# Mutational analysis of a nanobody designed against YbeY

The target is the endoribonuclease YbeY from Acholeplasmataceae.

Target sequence: MRKIMKINLFLEVKEEFAFEDLIKKIAKLFKDKKSLSLIIVNDKQMRDINFQYRDLDKTTDVLSFPDTEEDYLGDIFISLDKVKLQAVEYEHSEMEEFARLLIHGILHLVGYDHIKDEDHEVMVKKEEELLKKLFG

Starting nanobody, numbered sequentially along the chain: EVKLVESGGGLVQPGGSLRLSCAASGSISNLKLMGWYRQTPGKQRDLVADILGRVYTTYGDSVKGRFTISRDNTKNTVYLQMNSLKPEDTAVYYCYGRYNRDDEYWGQGTQVTVSS

Predicted complex (target, then binder):
Amino acid sequence: MRKIMKINLFLEVKEEFAFEDLIKKIAKLFKDKKSLSLIIVNDKQMRDINFQYRDLDKTTDVLSFPDTEEDYLGDIFISLDKVKLQAVEYEHSEMEEFARLLIHGILHLVGYDHIKDEDHEVMVKKEEELLKKLFG
Amino acid sequence: EVKLVESGGGLVQPGGSLRLSCAASGSISNLKLMGWYRQTPGKQRDLVADILGRVYTTYGDSVKGRFTISRDNTKNTVYLQMNSLKPEDTAVYYCYGRYNRDDEYWGQGTQVTVSS
């Protein structure tokens, strides 16, 4: 029986990846102890995924694919290219940007949803709460 | 340790269908990329299809539209549905898996023969 959420990291990019300790800290923020797959990709790969499943021929920063299997939350894909670009655009660290995208993806997997405007506001509030716990 | 075991190969007529299965032993929901390569004698192994996680699939050009890869994590199994088979699909089909980008696991192979 797992004590914390298990985030199974897959690197599909060749560049250095510096967020492994951050992933462990983020996993501790969630009460859900199920597992998920976190796959780190580039913009080209993300474009392929987005086109295959969303019929959108464009890249994006994070995609979440919830799953209903026992003990499995689903897959999260994060574009490392977008982490770097958006850290510059939003004037914060790549570490903060990665954390924002991962927390966002996990919240979608655990059932936060944008069906109603109220659900979106709850999700955004939860994201900021978790970011404050993580950074301070 | 991960061990991959293929099944479902055999002899089939052109235009027929086969379904390959590959079961991972050792309680492995952690093999995140799984798939299939094929090889004819004297040639390199060619990608047939793979699946990363449950959703990110890639197909070799010669099989796109005819073959479908799918995965059932509760059974630790990946499947290859092969439709509209042609004689040029004749090969040994190897199950392939990766825990991370540096760890590779291969099955023993299963023969698929497409012949009249």

All structures and changes in binding described here are computational predictions, and none has been checked by experiment.

## 1. T57Y

T57Y, in CDR2, is predicted to stabilize the complex and is carried forward as the parent sequence. Tyrosine keeps the backbone hydrogen bond to Q52, on a target helix, but gives up the one made by the threonine side chain. Elsewhere, binder R101 gains contact with target L11, while binder R54 stops packing against target D67. The local contacts do not explain the gain.

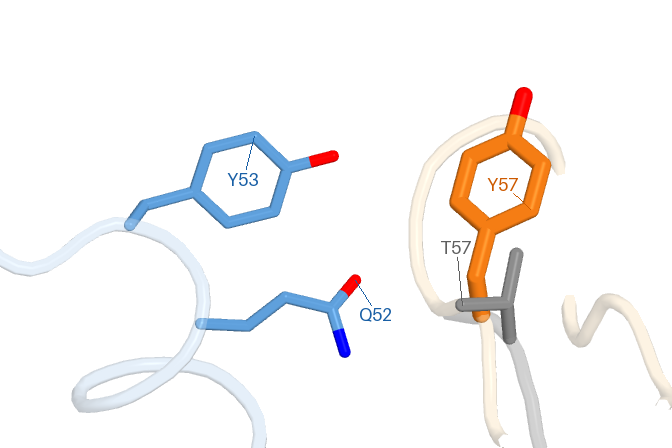
T57Y beside target Q52 and Y53, with the old side chain in gray, the new one in orange and target residues in blue. In every panel, a dashed line is a polar contact in that particular model; only those that persist from model to model count as bonds in the text.

## 2. V55A

Predicted affinity falls with V55A, and the parent sequence is retained. This CDR2 valine lies against target Y53, F65 and F77. Alanine adds a backbone hydrogen bond to target D75 but no longer reaches F77, suggesting that a methyl group is too small to fill this aromatic site.

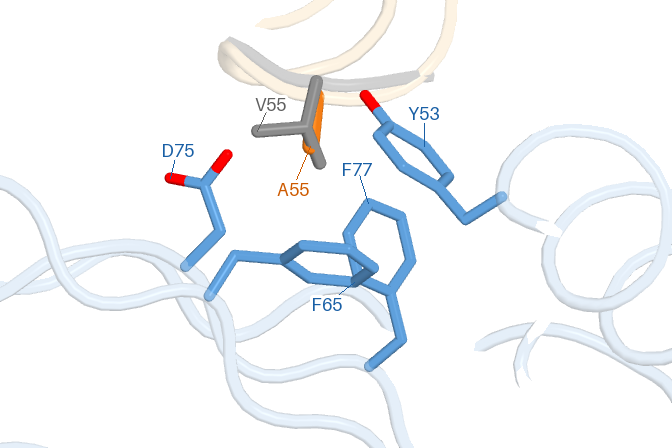
V55A among target Y53, F65, D75 and F77.

## 3. N30Y/L33W

The CDR1 pair N30Y/L33W is predicted to weaken binding greatly and is discarded. In the parent sequence, N30 has no persistent target contact and L33 only grazes target F10 and E12. The variant cannot be placed reliably on the target. Either bulky ring might crowd the interface or distort the loop.

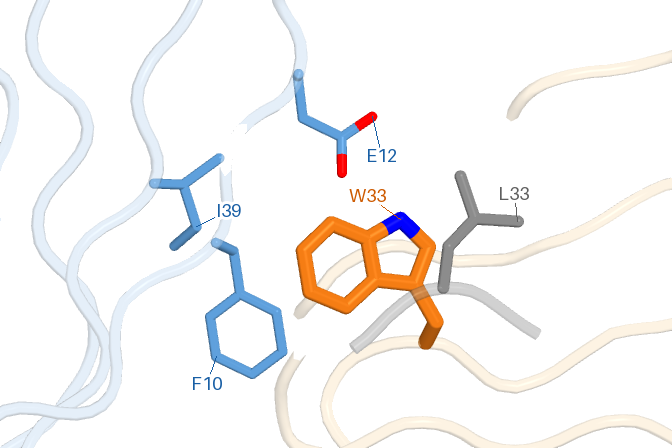
L33W near target F10, E12 and I39.

## 4. N30D/K32A

With N30D/K32A, predicted binding is improved, and both CDR1 mutations enter the parent sequence. Alanine loses the lysine's hydrogen bond to target S37 but stays against F10, and D30 lightly contacts target N8 and F10. Binder Y99 now packs against F10, while binder L52, Y56 and R101 lose packing with target F10, F77 and L11, respectively. A shorter side chain may let this exposed aromatic residue fit better, although neither mutation is tested alone.

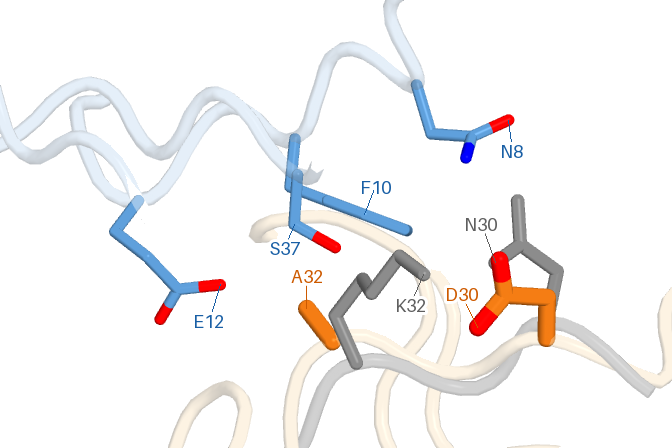
N30D/K32A with target N8, F10, E12 and S37.

## 5. G53L/R54E

G53L/R54E, in CDR2, is predicted to destabilize the complex severely and is not kept. Binder G53 sits at the edge of target I39 and D75, while R54 forms a salt bridge with target D67, lies against Y72 and bonds through its backbone to D75. No reliable binding geometry emerges for the variant. Repulsion between glutamate and this acidic patch is plausible, but the leucine may also contribute.

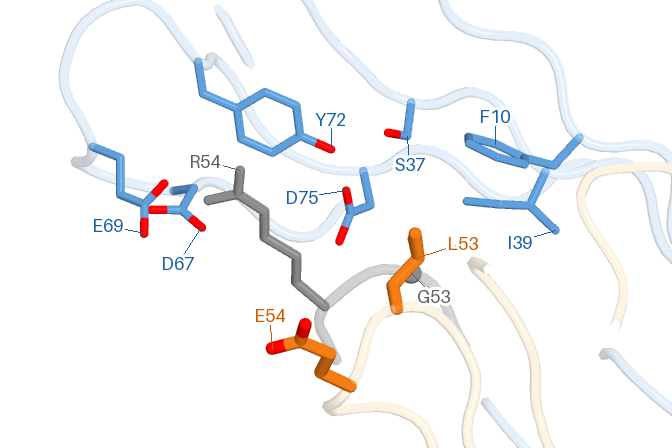
G53L/R54E with target I39, D67, E69, Y72 and D75.

## 6. G53R/R54G

Predicted affinity drops sharply with G53R/R54G, so the parent sequence stands. Moving the arginine back one position preserves the loop's charge but leaves the binding mode uncertain. The salt bridge to target D67 may depend on where the charge sits, or the relocated glycine may alter the loop's shape.

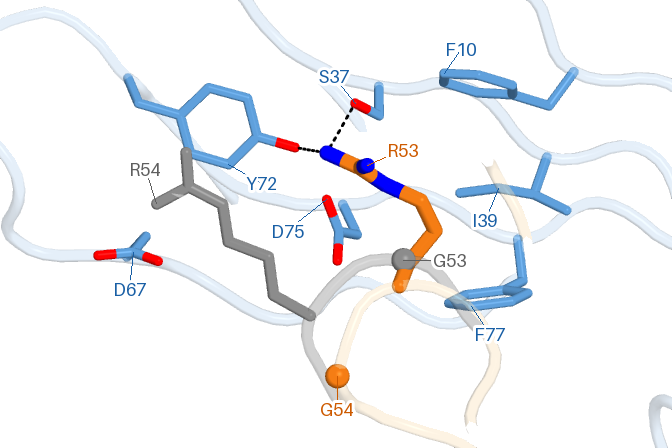
G53R/R54G with target I39, D67, Y72 and D75.

## 7. Y56F/R101I

Y56F/R101I is predicted to strengthen binding and becomes the parent sequence. In CDR2, phenylalanine meets the same target helix residues as tyrosine: D48, I49 and Q52. In CDR3, isoleucine keeps the main-chain hydrogen bond with target L11, loses the arginine's bond to the V13 backbone, and packs against E12 and K14. Binder N100 also gains contact with L11. Removing a positive charge near target K14 may help, but this trial cannot apportion the credit.

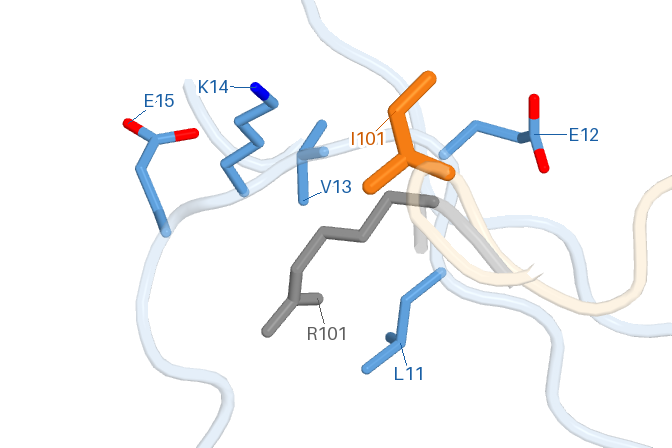
R101I along target L11 to E15.

## 8. I28D/G53K

I28D/G53K is predicted to be helpful, and the parent sequence takes on both mutations. CDR1 position 28 makes no lasting target contact before or after. K53 packs against target I39 and D75, which glycine only brushed, and its long, positively charged side chain plausibly suits this mixed hydrophobic and acidic surface, though its effect is not isolated. Binder V55 gains contact with D75, whereas binder R54 loses its contacts with target Y72 and D75. Framework D72 approaches the similarly charged target E69.

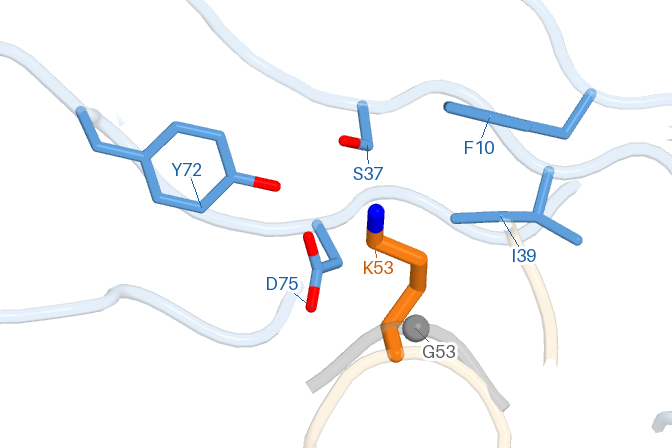
G53K with target F10, S37, I39, Y72 and D75.

## 9. I101R

Predicted binding is greatly reduced by I101R, so isoleucine stays. Arginine keeps the main-chain bond with target L11 and adds hydrogen bonds to the V13 and E15 backbone, but packing against E12 and V13 is lost, as is that of binder N100 against L11. This single reversion suggests that nonpolar packing is worth more here than extra hydrogen bonds, and that R101I contributed in trial 7.

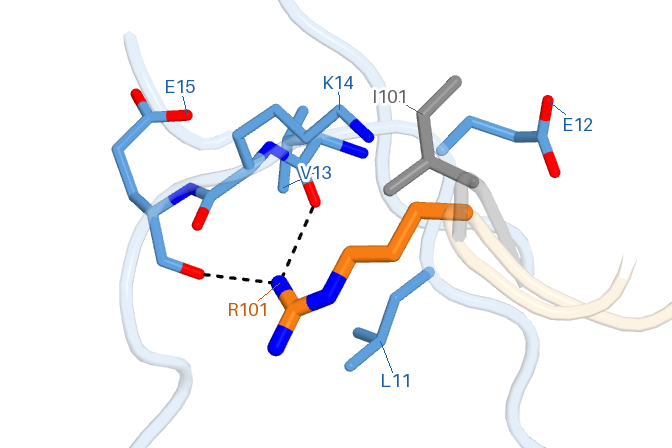
I101R along target L11 to E15.

## 10. F56L

F56L leaves predicted binding essentially unchanged, and the parent sequence keeps phenylalanine. Leucine still rests on target D48 and I49 but not Q52. Binder R54 loses a salt bridge to target E69 and binder V55 its contact with D75, while in the framework N73 meets E69 and D72 moves away from it. These shifts may offset one another, and an aromatic ring appears dispensable at position 56.

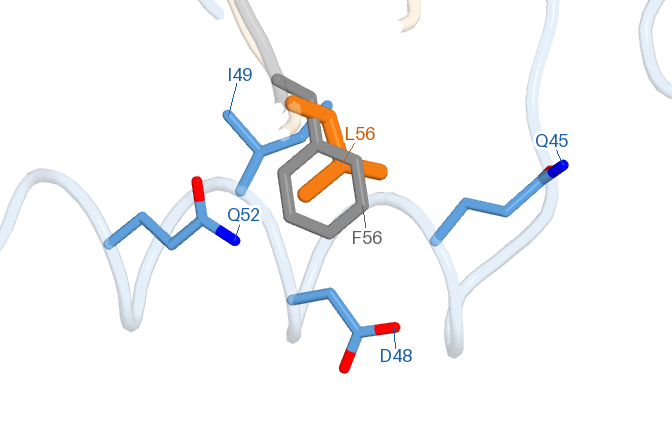
F56L beside target Q45, D48, I49 and Q52.

## 11. L52I/N100G

L52I/N100G is predicted to be very harmful and is set aside. In the parent sequence, CDR2 L52 lies against target E12 and F77, and CDR3 N100 packs against target L11 and hydrogen-bonds to its backbone. The variant has no dependable docked structure. Isoleucine branches closer to the main chain and may fit poorly, while glycine removes a side chain and may loosen CDR3.

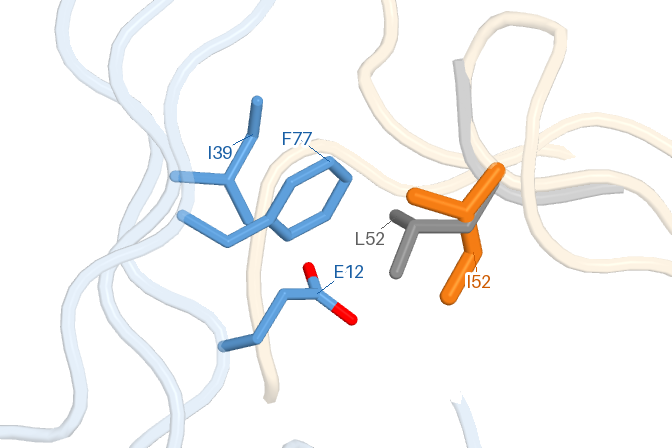
L52I, laid onto the parent sequence's pose, with target E12, I39 and F77.

## 12. K53L/V55W

Predicted affinity falls steeply with K53L/V55W, and neither mutation is kept. Leucine retains contact with target I39 and D75 and adds F10, but removes a positive charge beside the aspartate. Tryptophan hydrogen-bonds to D75 and stays against target Y53 and F65, yet loses F77, as alanine did. The site may require a side chain of valine's size, although the lost charge could matter as much.

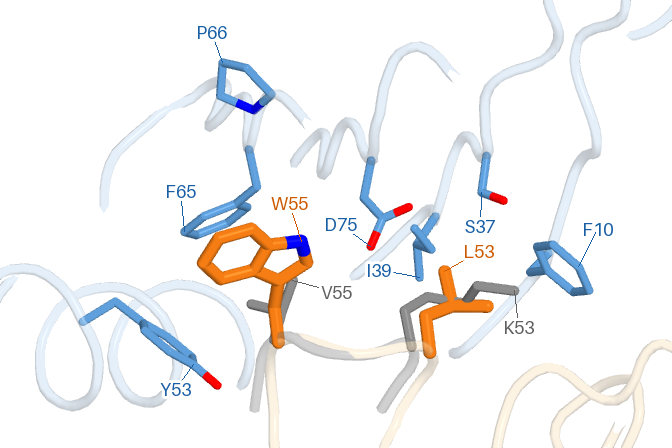
K53L/V55W with target F10, I39, Y53, F65 and D75.

## 13. R54K/D102H

R54K/D102H is predicted to weaken binding, leaving the parent sequence in place. R54 forms salt bridges with target D67 and E69, whereas lysine makes only glancing contact with target Y53, D67 and D75. In CDR3, histidine loses the aspartate's marginal contact with target K14. Arginine's longer reach and broad guanidinium group may matter beyond its charge, though D102H could share the cost.

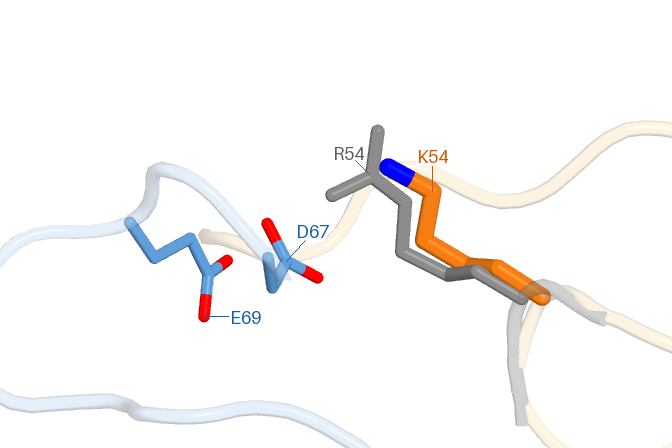
R54K beside target D67 and E69.

## 14. D30E/Y57R

With D30E/Y57R, predicted binding is strongly reduced, and the pair is dropped. Glutamate keeps a light contact with target F10 but not with N8 or S37, and binder Y99 comes away from F10. Arginine preserves the backbone bond to target Q52. Poorer coverage of F10 may contribute, but these modest changes do not readily explain so large a loss.

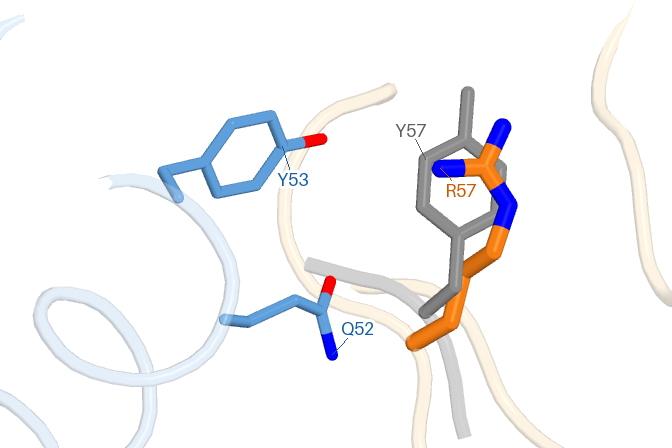
Y57R beside target Q52 and Y53.

## 15. I101Q

I101Q is predicted to destabilize the complex, so the parent sequence is unaltered. Glutamine remains against target E12 and K14 and bonds to the E12 backbone, but loses the main-chain bond with L11 and the packing against V13. Since an uncharged polar residue also falls short of isoleucine, charge alone is unlikely to explain the preference.

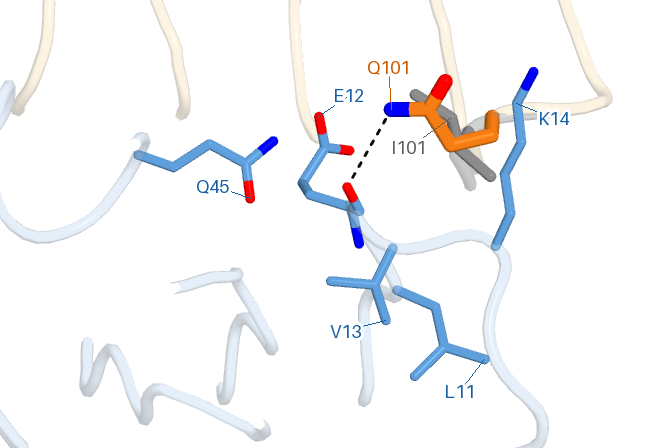
I101Q with target L11, E12, V13 and K14.

## 16. R54E/Y57F

Predicted affinity falls markedly with R54E/Y57F, which is not adopted. The parent sequence has salt bridges from R54 to target D67 and E69 and a backbone bond from Y57 to target Q52, but the variant's placement is uncertain. Because phenylalanine removes only a hydroxyl, charge reversal beside two carboxylates is the likelier cause, consistent with trial 5.

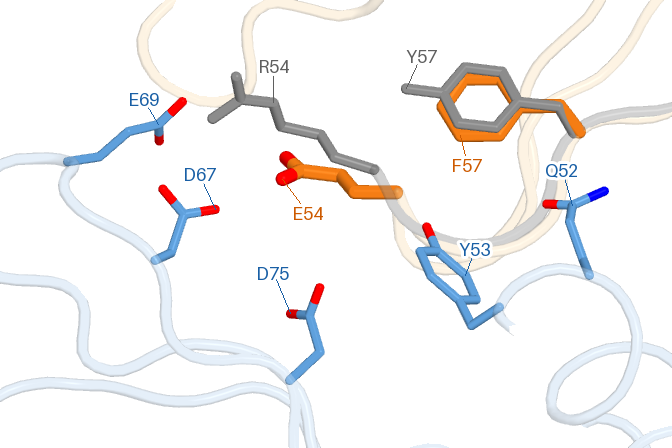
R54E/Y57F, laid onto the parent sequence's pose, with target Q52, Y53, D67, E69 and D75.

## 17. D30S/L52M

D30S/L52M is predicted to weaken binding substantially and is not retained. D30 only skims target N8, F10 and S37, while L52 rests against target E12 and F77. The variant yields no trustworthy complex. Together with trial 11, this suggests that leucine's shape matters, although both replacements come with a second mutation.

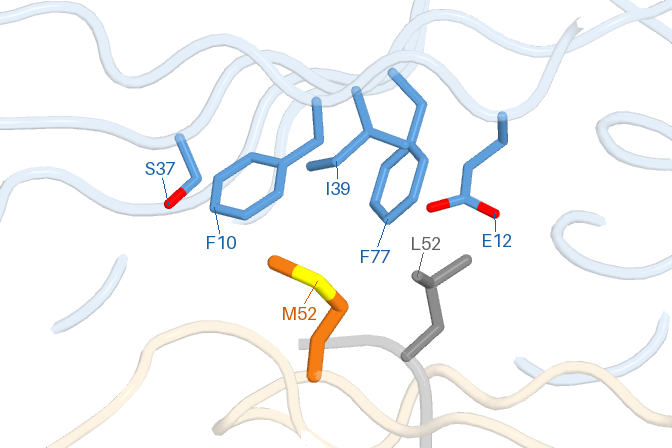
L52M with target F10, E12, S37, I39 and F77.

## Requirements of the YbeY surface

The best design comes from trial 8 and carries I28D/N30D/K32A/G53K/Y56F/T57Y/R101I. Its predicted binding is much improved over the start, and its interface is modelled with confidence.

Final sequence: EVKLVESGGGLVQPGGSLRLSCAASGSDSDLALMGWYRQTPGKQRDLVADILKRVFYTYGDSVKGRFTISRDNTKNTVYLQMNSLKPEDTAVYYCYGRYNIDDEYWGQGTQVTVSS

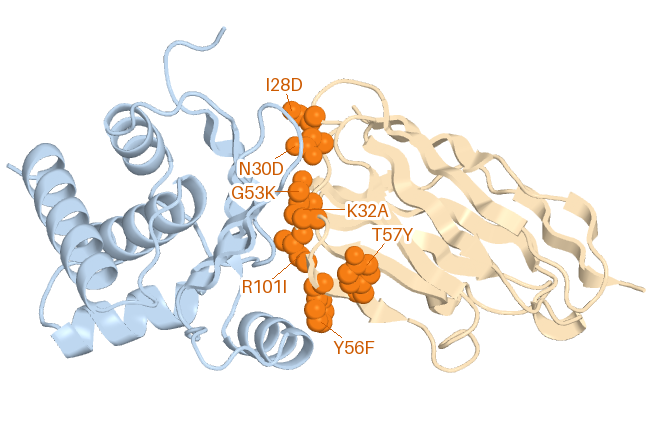
The final complex, with the target in pale blue, the binder in pale orange and side chains that differ from the start as orange spheres.

The predictions favor a CDR2 that combines hydrophobic packing with positive charge. Binder L52 and V55 cover target F77, with V55 also meeting Y53 and F65. Binder K53 lies against target I39 and D75, and R54 pairs with D67 and E69. Along the target helix, position 56 accepts phenylalanine or leucine, and tyrosine is preferred to threonine at 57.

At the other side of the interface, binder A32 and Y99 cover target F10, with D30 nearby, and binder R98 forms a salt bridge with target E12. Binder N100 and I101 hydrogen-bond to the target L11 backbone, and position 101 favors a branched nonpolar side chain.

Single mutations argue against alanine at 55 and against arginine or glutamine at 101. Paired mutations argue, less conclusively, against replacing L52 or R54, especially the latter with an acid, against glycine at 100, and against bulky aromatic residues at 30, 33 and 55.